# Designing an antibody Fv against a DUF2188 protein

The target is a DUF2188 domain-containing protein from Actinomycetes, with this sequence: MGQRHVVPGGGGGGWKVVGAATGSTESSTNTQADAIDEARRQLENSDGGEILIHGIDGSVRDRRTVQSS

Its site spans strands and neighbouring loops. The starting binder has heavy (HC) and light (LC) variable domains, each numbered sequentially: VH: QVQLVQSGAEVKKPGASVKVSCKAFGYTFTLHGIHWVRQAPGQGLEWVGWIIPVPGYTNYAQKFQGRVTMTRDTSISTAYMELSRLRSDDTAVYYCARGSIKYYGFDIWGQGTMVTVSS VL: DIQMTQSPSSVSASVGDRVTIACRASESISSYLNWYQQRPGKAPQLLIYAASTLHSGVPSRFSGSGSGTDFTLTINSLQPEDFATYYCQQAYTVRSTFGGGTKLEIK

Folding the sequences together gives this model.
């Protein structure tokens, strides 16, 4: 089961999808909603897992479970 | 009780580095961002950056890019801030603070660590 | 980065007075503004978040208002323990910024 983190980007705004295992930015989007959608797509296309959604203060605001497709 | 406890005061020479620790108690360390804020003597508050303990993702204020590194050890619920190439205007109290799960503010602060940079 | 301007930089007041402190953002931050109280020698403490919501345990004599770029903190019926420095903070962007502070002194 995979894990993806949706985190706010730097001072220029935007949002990122970061893999829990790698700690690396896997995708960047303009909006949080787009980052959540991309994280869901990545997990659906692999072995499913969990999305942790972080607010602009870095704290976890929401979690979502994703089934593999 | 929920608290953040920081390492003790440091005295450094210009050009050196300092690493300050911030240990969390009484809450789930991995659910909250850890922010670092400094305050020079007689001055206001200045945000330095933050780290998300899992997956270790960081963001730094522009003026500290290239000089600050924030890390953590989740096994001991501890965050670290390292500031390199110190100069006299880095003299300040350095605070760690917890981001709120339900709020945008910093609801728990460490006691502060005085870092003095003098020749 | 978003610049935060507080005014006044200091104010002298008596116990029982009403005090208003202003904070202005260089661009709209919606309602993502926090206020902190810092007593001498102590770490800051969260006072108000989301422009107007009191943090747990904060006395009702404190209130916050505003949205967009202009915000105020009001202290009604000032108490001795309220003599401190007050900071606003934008939490609209990741690279958060603080106002310069307002020192509230006893007259």
């Amino acid at each position: 089961m995979g894990q993806r983190h949706v985190v706010p980007g730097g001072g220029g705004g935007g949002w990122k999808v970061v893999g829990a295992a790698t700690g690396s930015t896997e995708s960047s989007t303009n909006t949080q909603a787009d980052a959540i959608d991309e994280a869901r797509r990545q997990l659906e296309n692999s072995d499913g897992g969990e999305i942790l959604i972080h607010g602009i203060d870095g704290s976890v605001r929401d979690r979502r479970t994703v089934q593999s497709s | 009780q929920v608290q953040l406890v920081q390492s003790g005061a440091e005295v450094k020479k210009p050009g050196a580095s300092v690493k300050v620790s911030c240990k969390a108690f009484g809450y789930t360390f991995t659910l909250h961002g850890i922010h670092w804020v400094r305050q020079a003597p007689g001055q206001g508050l200045e945000w330095v950056g933050w780290i998300i303990p899992v997956p270790g993702y960081t963001n730094y204020a522009q003026k500290f890019q290239g000089r600050v590194t924030m890390t953590r050890d989740t096994s001991i619920s501890t965050a670290y801030m390292e500031l390199s190439r110190l100069r006299s205007d880095d003299t300040a109290v350095y605070y760690c603070a917890r981001g709120s799960i339900k709020y945008y503010g910093f609801d728990i602060w460490g006691q502060g660590t005085m870092v003095t940079v003098s020749s | 980065d978003i610049q935060m301007t507080q005014s006044p930089s200091s104010v002298s007041a008596s116990v029982g007075d009403r005090v208003t402190i202003a904070c202005r953002a260089s661009e709209s931050i919606s309602s993502y503004l926090n206020w902190y109280q810092q007593r001498p020698g102590k770490a800051p403490q969260l006072l108000i978040y989301a422009a107007s919501t009191l943090h747990s345990g904060v006395p009702s004599r404190f209130s916050g208002s505003g949205s967009g770029t202009d915000f105020t903190l009001t202290i009604n019926s000032l108490q001795p323990e309220d003599f401190a420095t007050y900071y606003c903070q934008q939490a609209y962007t990741v690279r958060s910024t603080f106002g310069g502070g307002t020192k509230l002194e006893i007259k």

HC CDR2 covers target H5, V7, P8, K16 and V18, while HC CDR1 and CDR3 meet the target stretch from I56 to R61. All structures and binding effects here are inferred by computation, not measured.

## HC S to A at position 100, LC A to F at position 91

What comes of removing a hydroxyl and adding an aromatic ring? Predicted affinity holds about level, and the baseline stays. LC F91 packs against target I56 and D57, but HC A100 loses the backbone hydrogen bonds to target D57 and S59. Gain and loss may cancel.

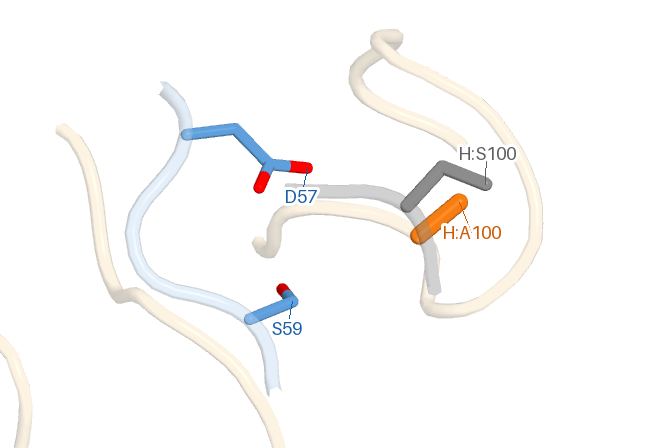
HC S to A at position 100, with the old side chain gray, the new one orange, and target D57 and S59 blue. Only one of the repeated predictions is pictured each time, with dashes for its possible hydrogen bonds; the text follows the consensus of the predictions, so the two can differ.

## HC N to L at position 59, HC G to N at position 99

How do a nonpolar CDR2 residue and a CDR3 amide fare? They are expected to hurt. In the baseline, HC N59 only grazes the target, while the HC G99 backbone hydrogen-bonds to target S59. The variant cannot be placed reliably, so crowding at HC 99 is only a possibility.

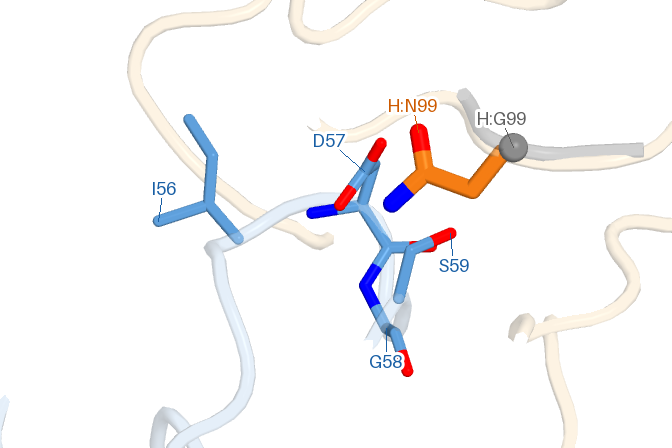
HC G to N at position 99, overlaid on the baseline pose beside target I56 to S59.

## HC Y to W at position 57, HC G to D at position 99

Do a larger ring and an acid suit the site? Predicted affinity falls sharply. HC Y57 originally rests on target V7, K16 and V18 and hydrogen-bonds to K16. The new contacts are uncertain, but HC D99 might bring both bulk and repulsive charge near target D57.

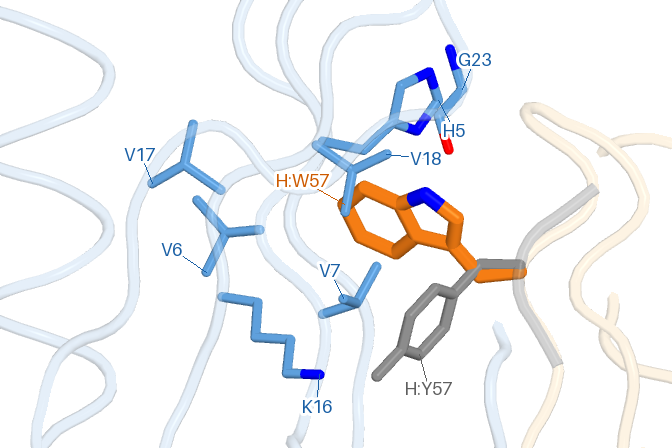
HC Y to W at position 57, overlaid on the baseline pose near target V7, K16 and V18.

## HC I to N at position 52, LC Y to R at position 92

What if both positions become more polar? The pair is expected to hurt badly, and no dependable complex emerges. HC I52 normally lies against target V7, H54 and G58, whereas LC Y92 only brushes target I56. Lost hydrophobic packing at HC 52 is plausible, though neither substitution is isolated.

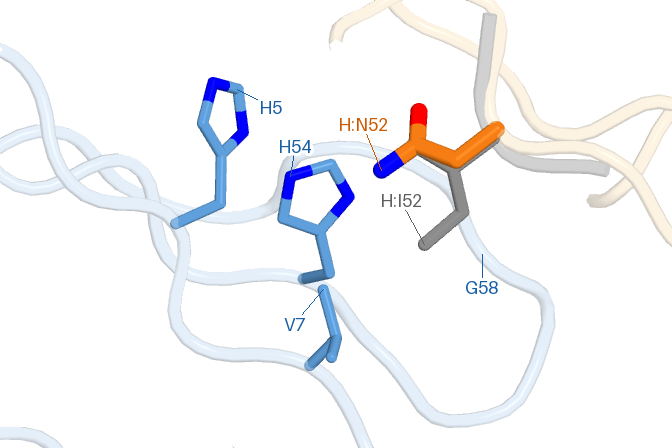
HC I to N at position 52, with target H5, V7, H54 and G58.

## HC H to Q at position 32, HC G to L at position 99

Can glutamine and leucine serve beside target S59? Predicted affinity drops steeply. HC H32 has only marginal contact with target G58 and S59, and the variant's placement is unresolved. Amide, acid and leucine at HC 99 have all accompanied losses, suggesting limited room.

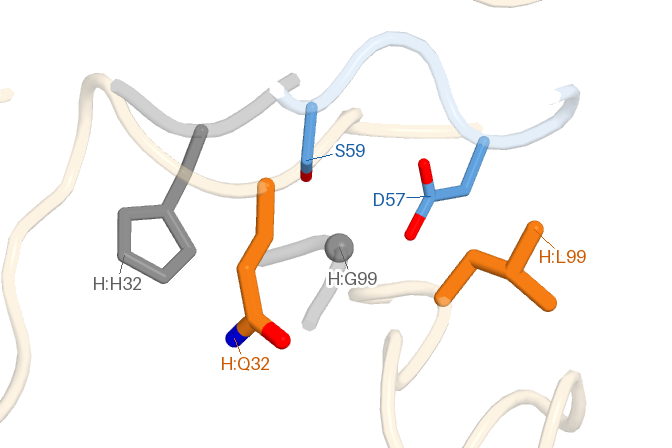
HC H to Q at position 32 and G to L at position 99, with target D57 and S59.

## HC Y to V at position 57, HC N to T at position 59

What do two short, branched CDR2 residues do? Predicted affinity falls. Valine cannot reproduce the hydrogen bond from HC Y57 to target K16 and probably covers less surface, but there is no trustworthy pose to confirm this.

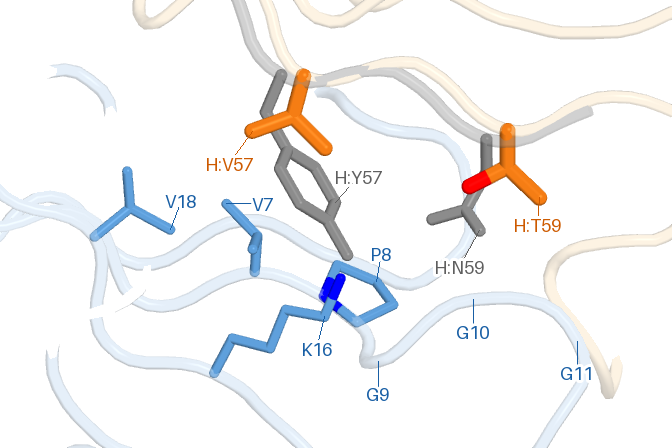
HC Y to V at position 57 and N to T at position 59, with target V7 to G11, K16 and V18.

## HC I to L at position 101, LC V to P at position 94

Does reshaping two nonpolar residues matter? Little change is predicted, so neither is kept. LC P94 meets target P8 as valine does. HC L101 loses a backbone hydrogen bond to target R61, with no evident net cost.

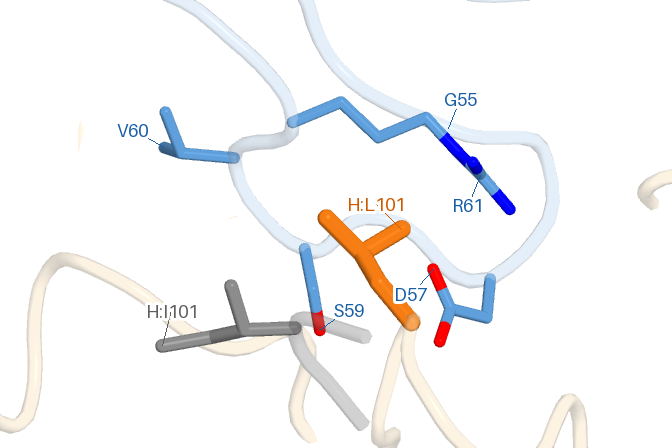
HC I to L at position 101, with target D57, S59, V60 and R61.

## HC P to I at position 55, LC A to M at position 91

How do two larger hydrophobic side chains fare? Predicted affinity rises greatly, and this variant becomes the baseline. HC I55 keeps proline's contacts with target H5 and V18. LC M91 reaches target D57, where alanine merely skimmed I56.

Nearby, HC W50 gains a hydrogen bond to the target I56 backbone, and LC V94 packs against that residue. Backbone bonds from HC V54 to target H5 and HC S100 to target D57 disappear. A closer overall fit may outweigh those losses.

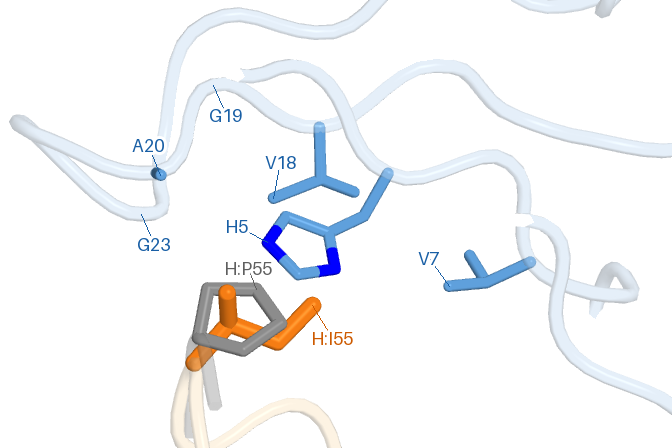
HC P to I at position 55, with target H5, V7 and V18.

## HC I to P at position 55, HC S to G at position 100

What happens when proline returns alongside a CDR3 glycine? The combination is expected to hurt. Backbone bonds to target H5 and D57 return, but HC W50 and Y57 lose the baseline's hydrogen bonds to the backbones of target I56 and P8, respectively. These may be the more valuable bonds.

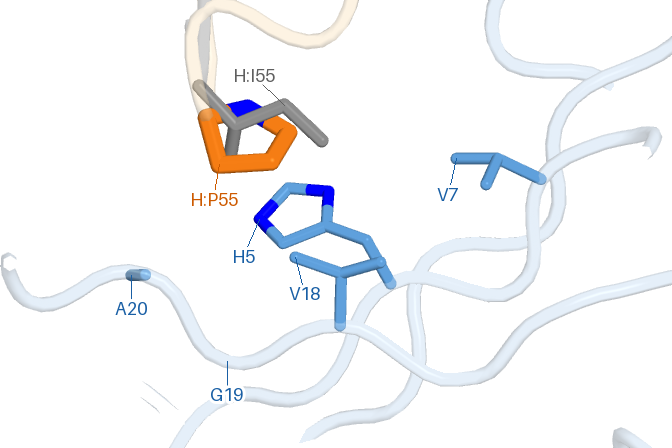
HC I to P at position 55, with target H5, V18 and A20.

## HC I to P at position 55, LC V to A at position 94

And if that proline comes with a shorter LC side chain? Predicted affinity declines. HC P55 touches target H5, V18 and A20, but LC A94 gives up close packing with target P8 and I56. The same HC W50 and Y57 bonds vanish, although others form. This hints that HC I55 matters, without isolating it.

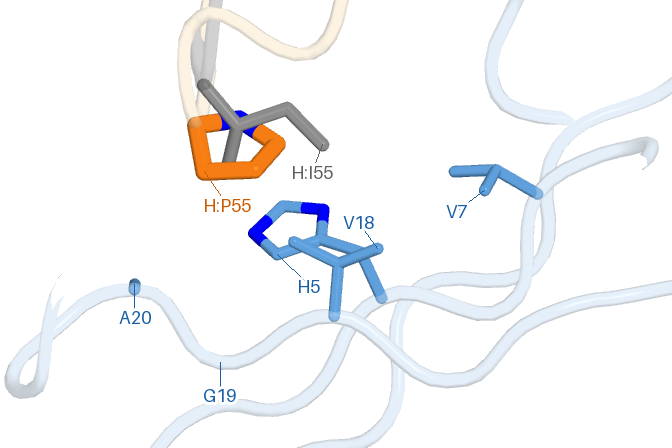
HC I to P at position 55, beside target H5, V7, V18 and A20.

## HC Y to V at position 57, HC Y to D at position 103

Can valine and aspartate stand in for two tyrosines? The exchange is expected to hurt. HC V57 contacts target V18 instead of V7, K16 and the P8 backbone. HC D103 loses the backbone bond to target R61 and scarcely engages it, despite their opposite charges.

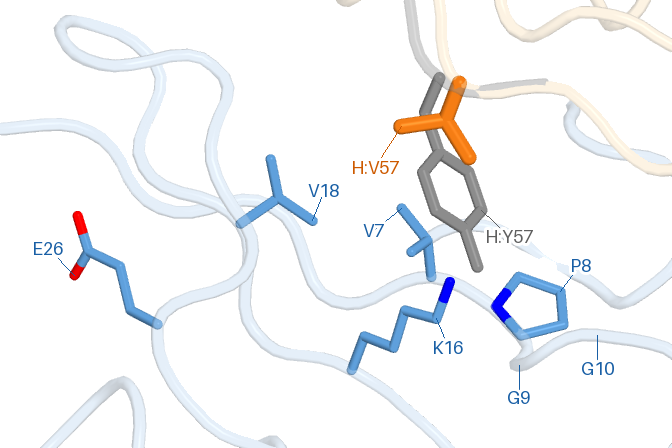
HC Y to V at position 57, with target V7, P8, K16 and V18.

## HC L to I at position 31, HC Y to L at position 104

What follows from moving a branch and removing a ring? Predicted affinity rises, and both substitutions enter the baseline. HC I31 preserves the packing and backbone-to-backbone bond with target V60. HC L104 retains target I56 and D57 but releases G55 and R61. These contacts do not explain the gain.

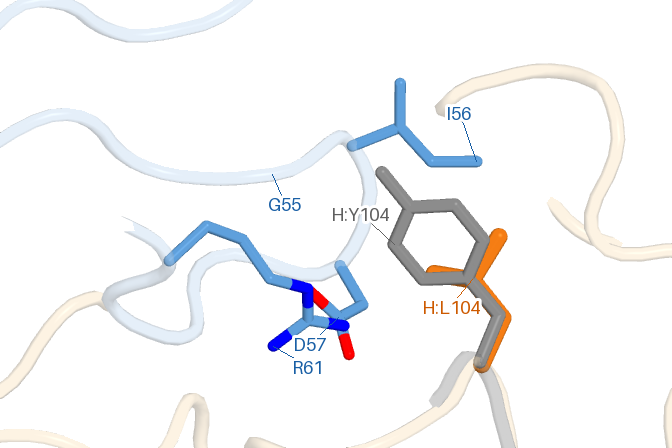
HC Y to L at position 104, with target G55, I56, D57 and R61.

## HC S to T at position 100, HC L to V at position 104

Does CDR3 suit branching close to its backbone? This pair is expected to hurt considerably. HC T100 adds a backbone bond to target D57, yet HC V104 and W50 stop packing against that residue, and LC V94 loses target I56. The extra bond apparently cannot repay the lost packing.

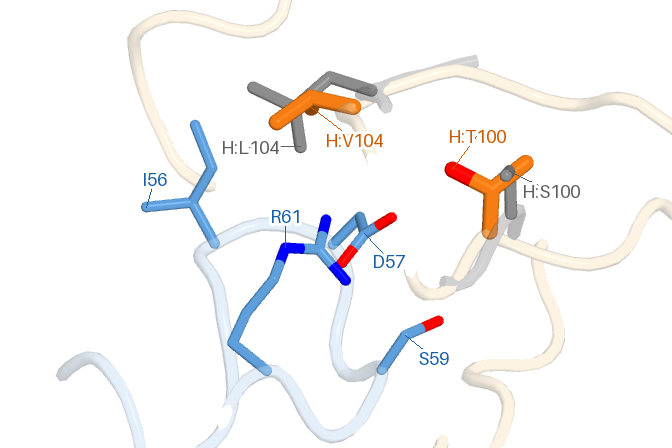
HC S to T at position 100 and L to V at position 104, with target I56, D57, S59 and R61.

## HC G to L at position 33, HC Y to K at position 103

What do added CDR1 bulk and a positive CDR3 charge bring? Predicted affinity plunges, leaving no reliable pose. In the baseline, HC G33 and Y103 bond through their backbones to target S59 and R61, respectively. Leucine might obstruct that close approach, and lysine might repel the arginine.

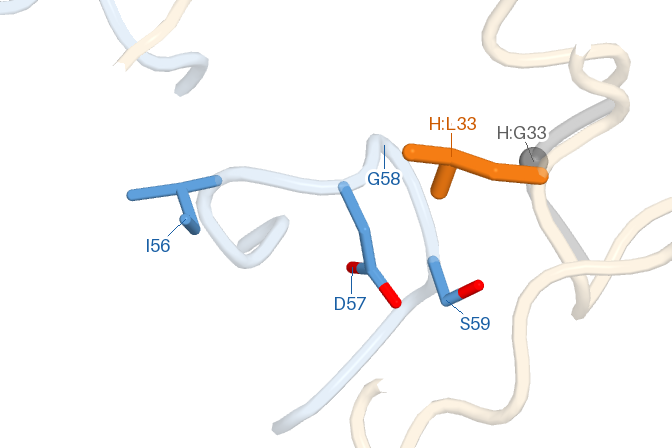
HC G to L at position 33, overlaid on the baseline pose near target I56 to S59.

## HC G to A at position 99, HC L to Y at position 104

How does an added methyl combine with a restored tyrosine? Together they are expected to help, and both join the baseline. HC A99 keeps the backbone bond to target S59 and adds packing against D57, while HC Y104 regains target G55 and R61. A methyl seems to fit where larger groups may not, though the credit cannot be divided.

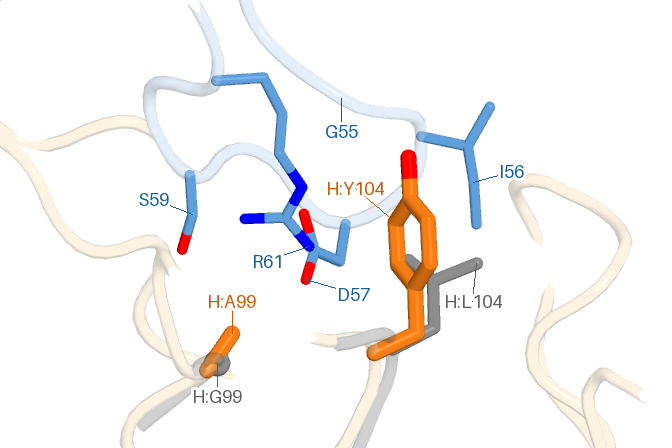
HC G to A at position 99 and L to Y at position 104, with target G55, I56, D57, S59 and R61.

## HC Y to V at position 57, HC Y to W at position 104

What if one tyrosine shrinks and another grows? Predicted affinity falls. HC V57 again trades target V7, P8 and K16 for V18. HC W104 holds only target R61, losing G55, I56 and D57, and HC W50 also loses target I56. Either substitution could be responsible.

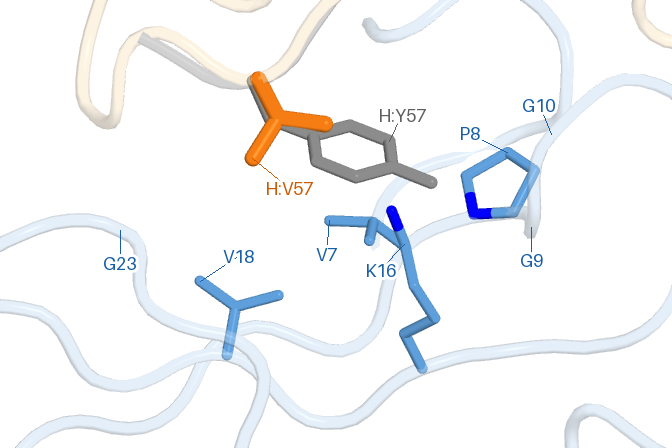
HC Y to V at position 57, near target V7, P8, K16 and V18.

## The final design and what the target wants

The best design carries HC I31, I55 and A99 with LC M91, and its predicted affinity is far above that of the start: VH: QVQLVQSGAEVKKPGASVKVSCKAFGYTFTIHGIHWVRQAPGQGLEWVGWIIPVIGYTNYAQKFQGRVTMTRDTSISTAYMELSRLRSDDTAVYYCARASIKYYGFDIWGQGTMVTVSS VL: DIQMTQSPSSVSASVGDRVTIACRASESISSYLNWYQQRPGKAPQLLIYAASTLHSGVPSRFSGSGSGTDFTLTINSLQPEDFATYYCQQMYTVRSTFGGGTKLEIK

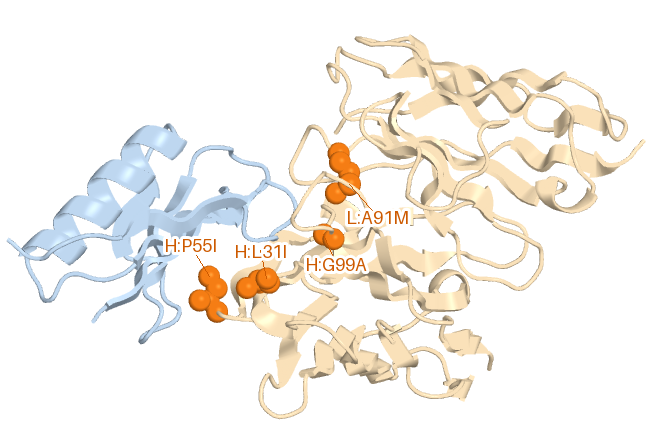
The final complex, with the target pale blue, the binder pale orange and side chains that differ from the start as orange spheres.

The predictions favor a close backbone approach to target S59, V60 and R61, made by HC 31, 33, 99, 100, 101 and 103. Small residues suit the centre: glycine at HC 33, alanine or glycine at HC 99, and serine at HC 100. Leucine or isoleucine at HC 31 covers target V60.

Around target I56 and D57, the favored design packs HC H35, W50 and Y104 with LC M91 and V94. Leucine is also accommodated at HC 104. Across target H5, V7, K16 and V18, it uses hydrophobic HC I52, V54 and I55, plus HC Y57, which offers both a ring and a hydrogen bond.

The predictions argue against bulk at HC 33, anything beyond alanine at HC 99, a polar residue at HC 52, replacing HC Y57 or Y103, and valine or tryptophan at HC 104. Because every variant pairs two substitutions, each of these single-position preferences remains an inference.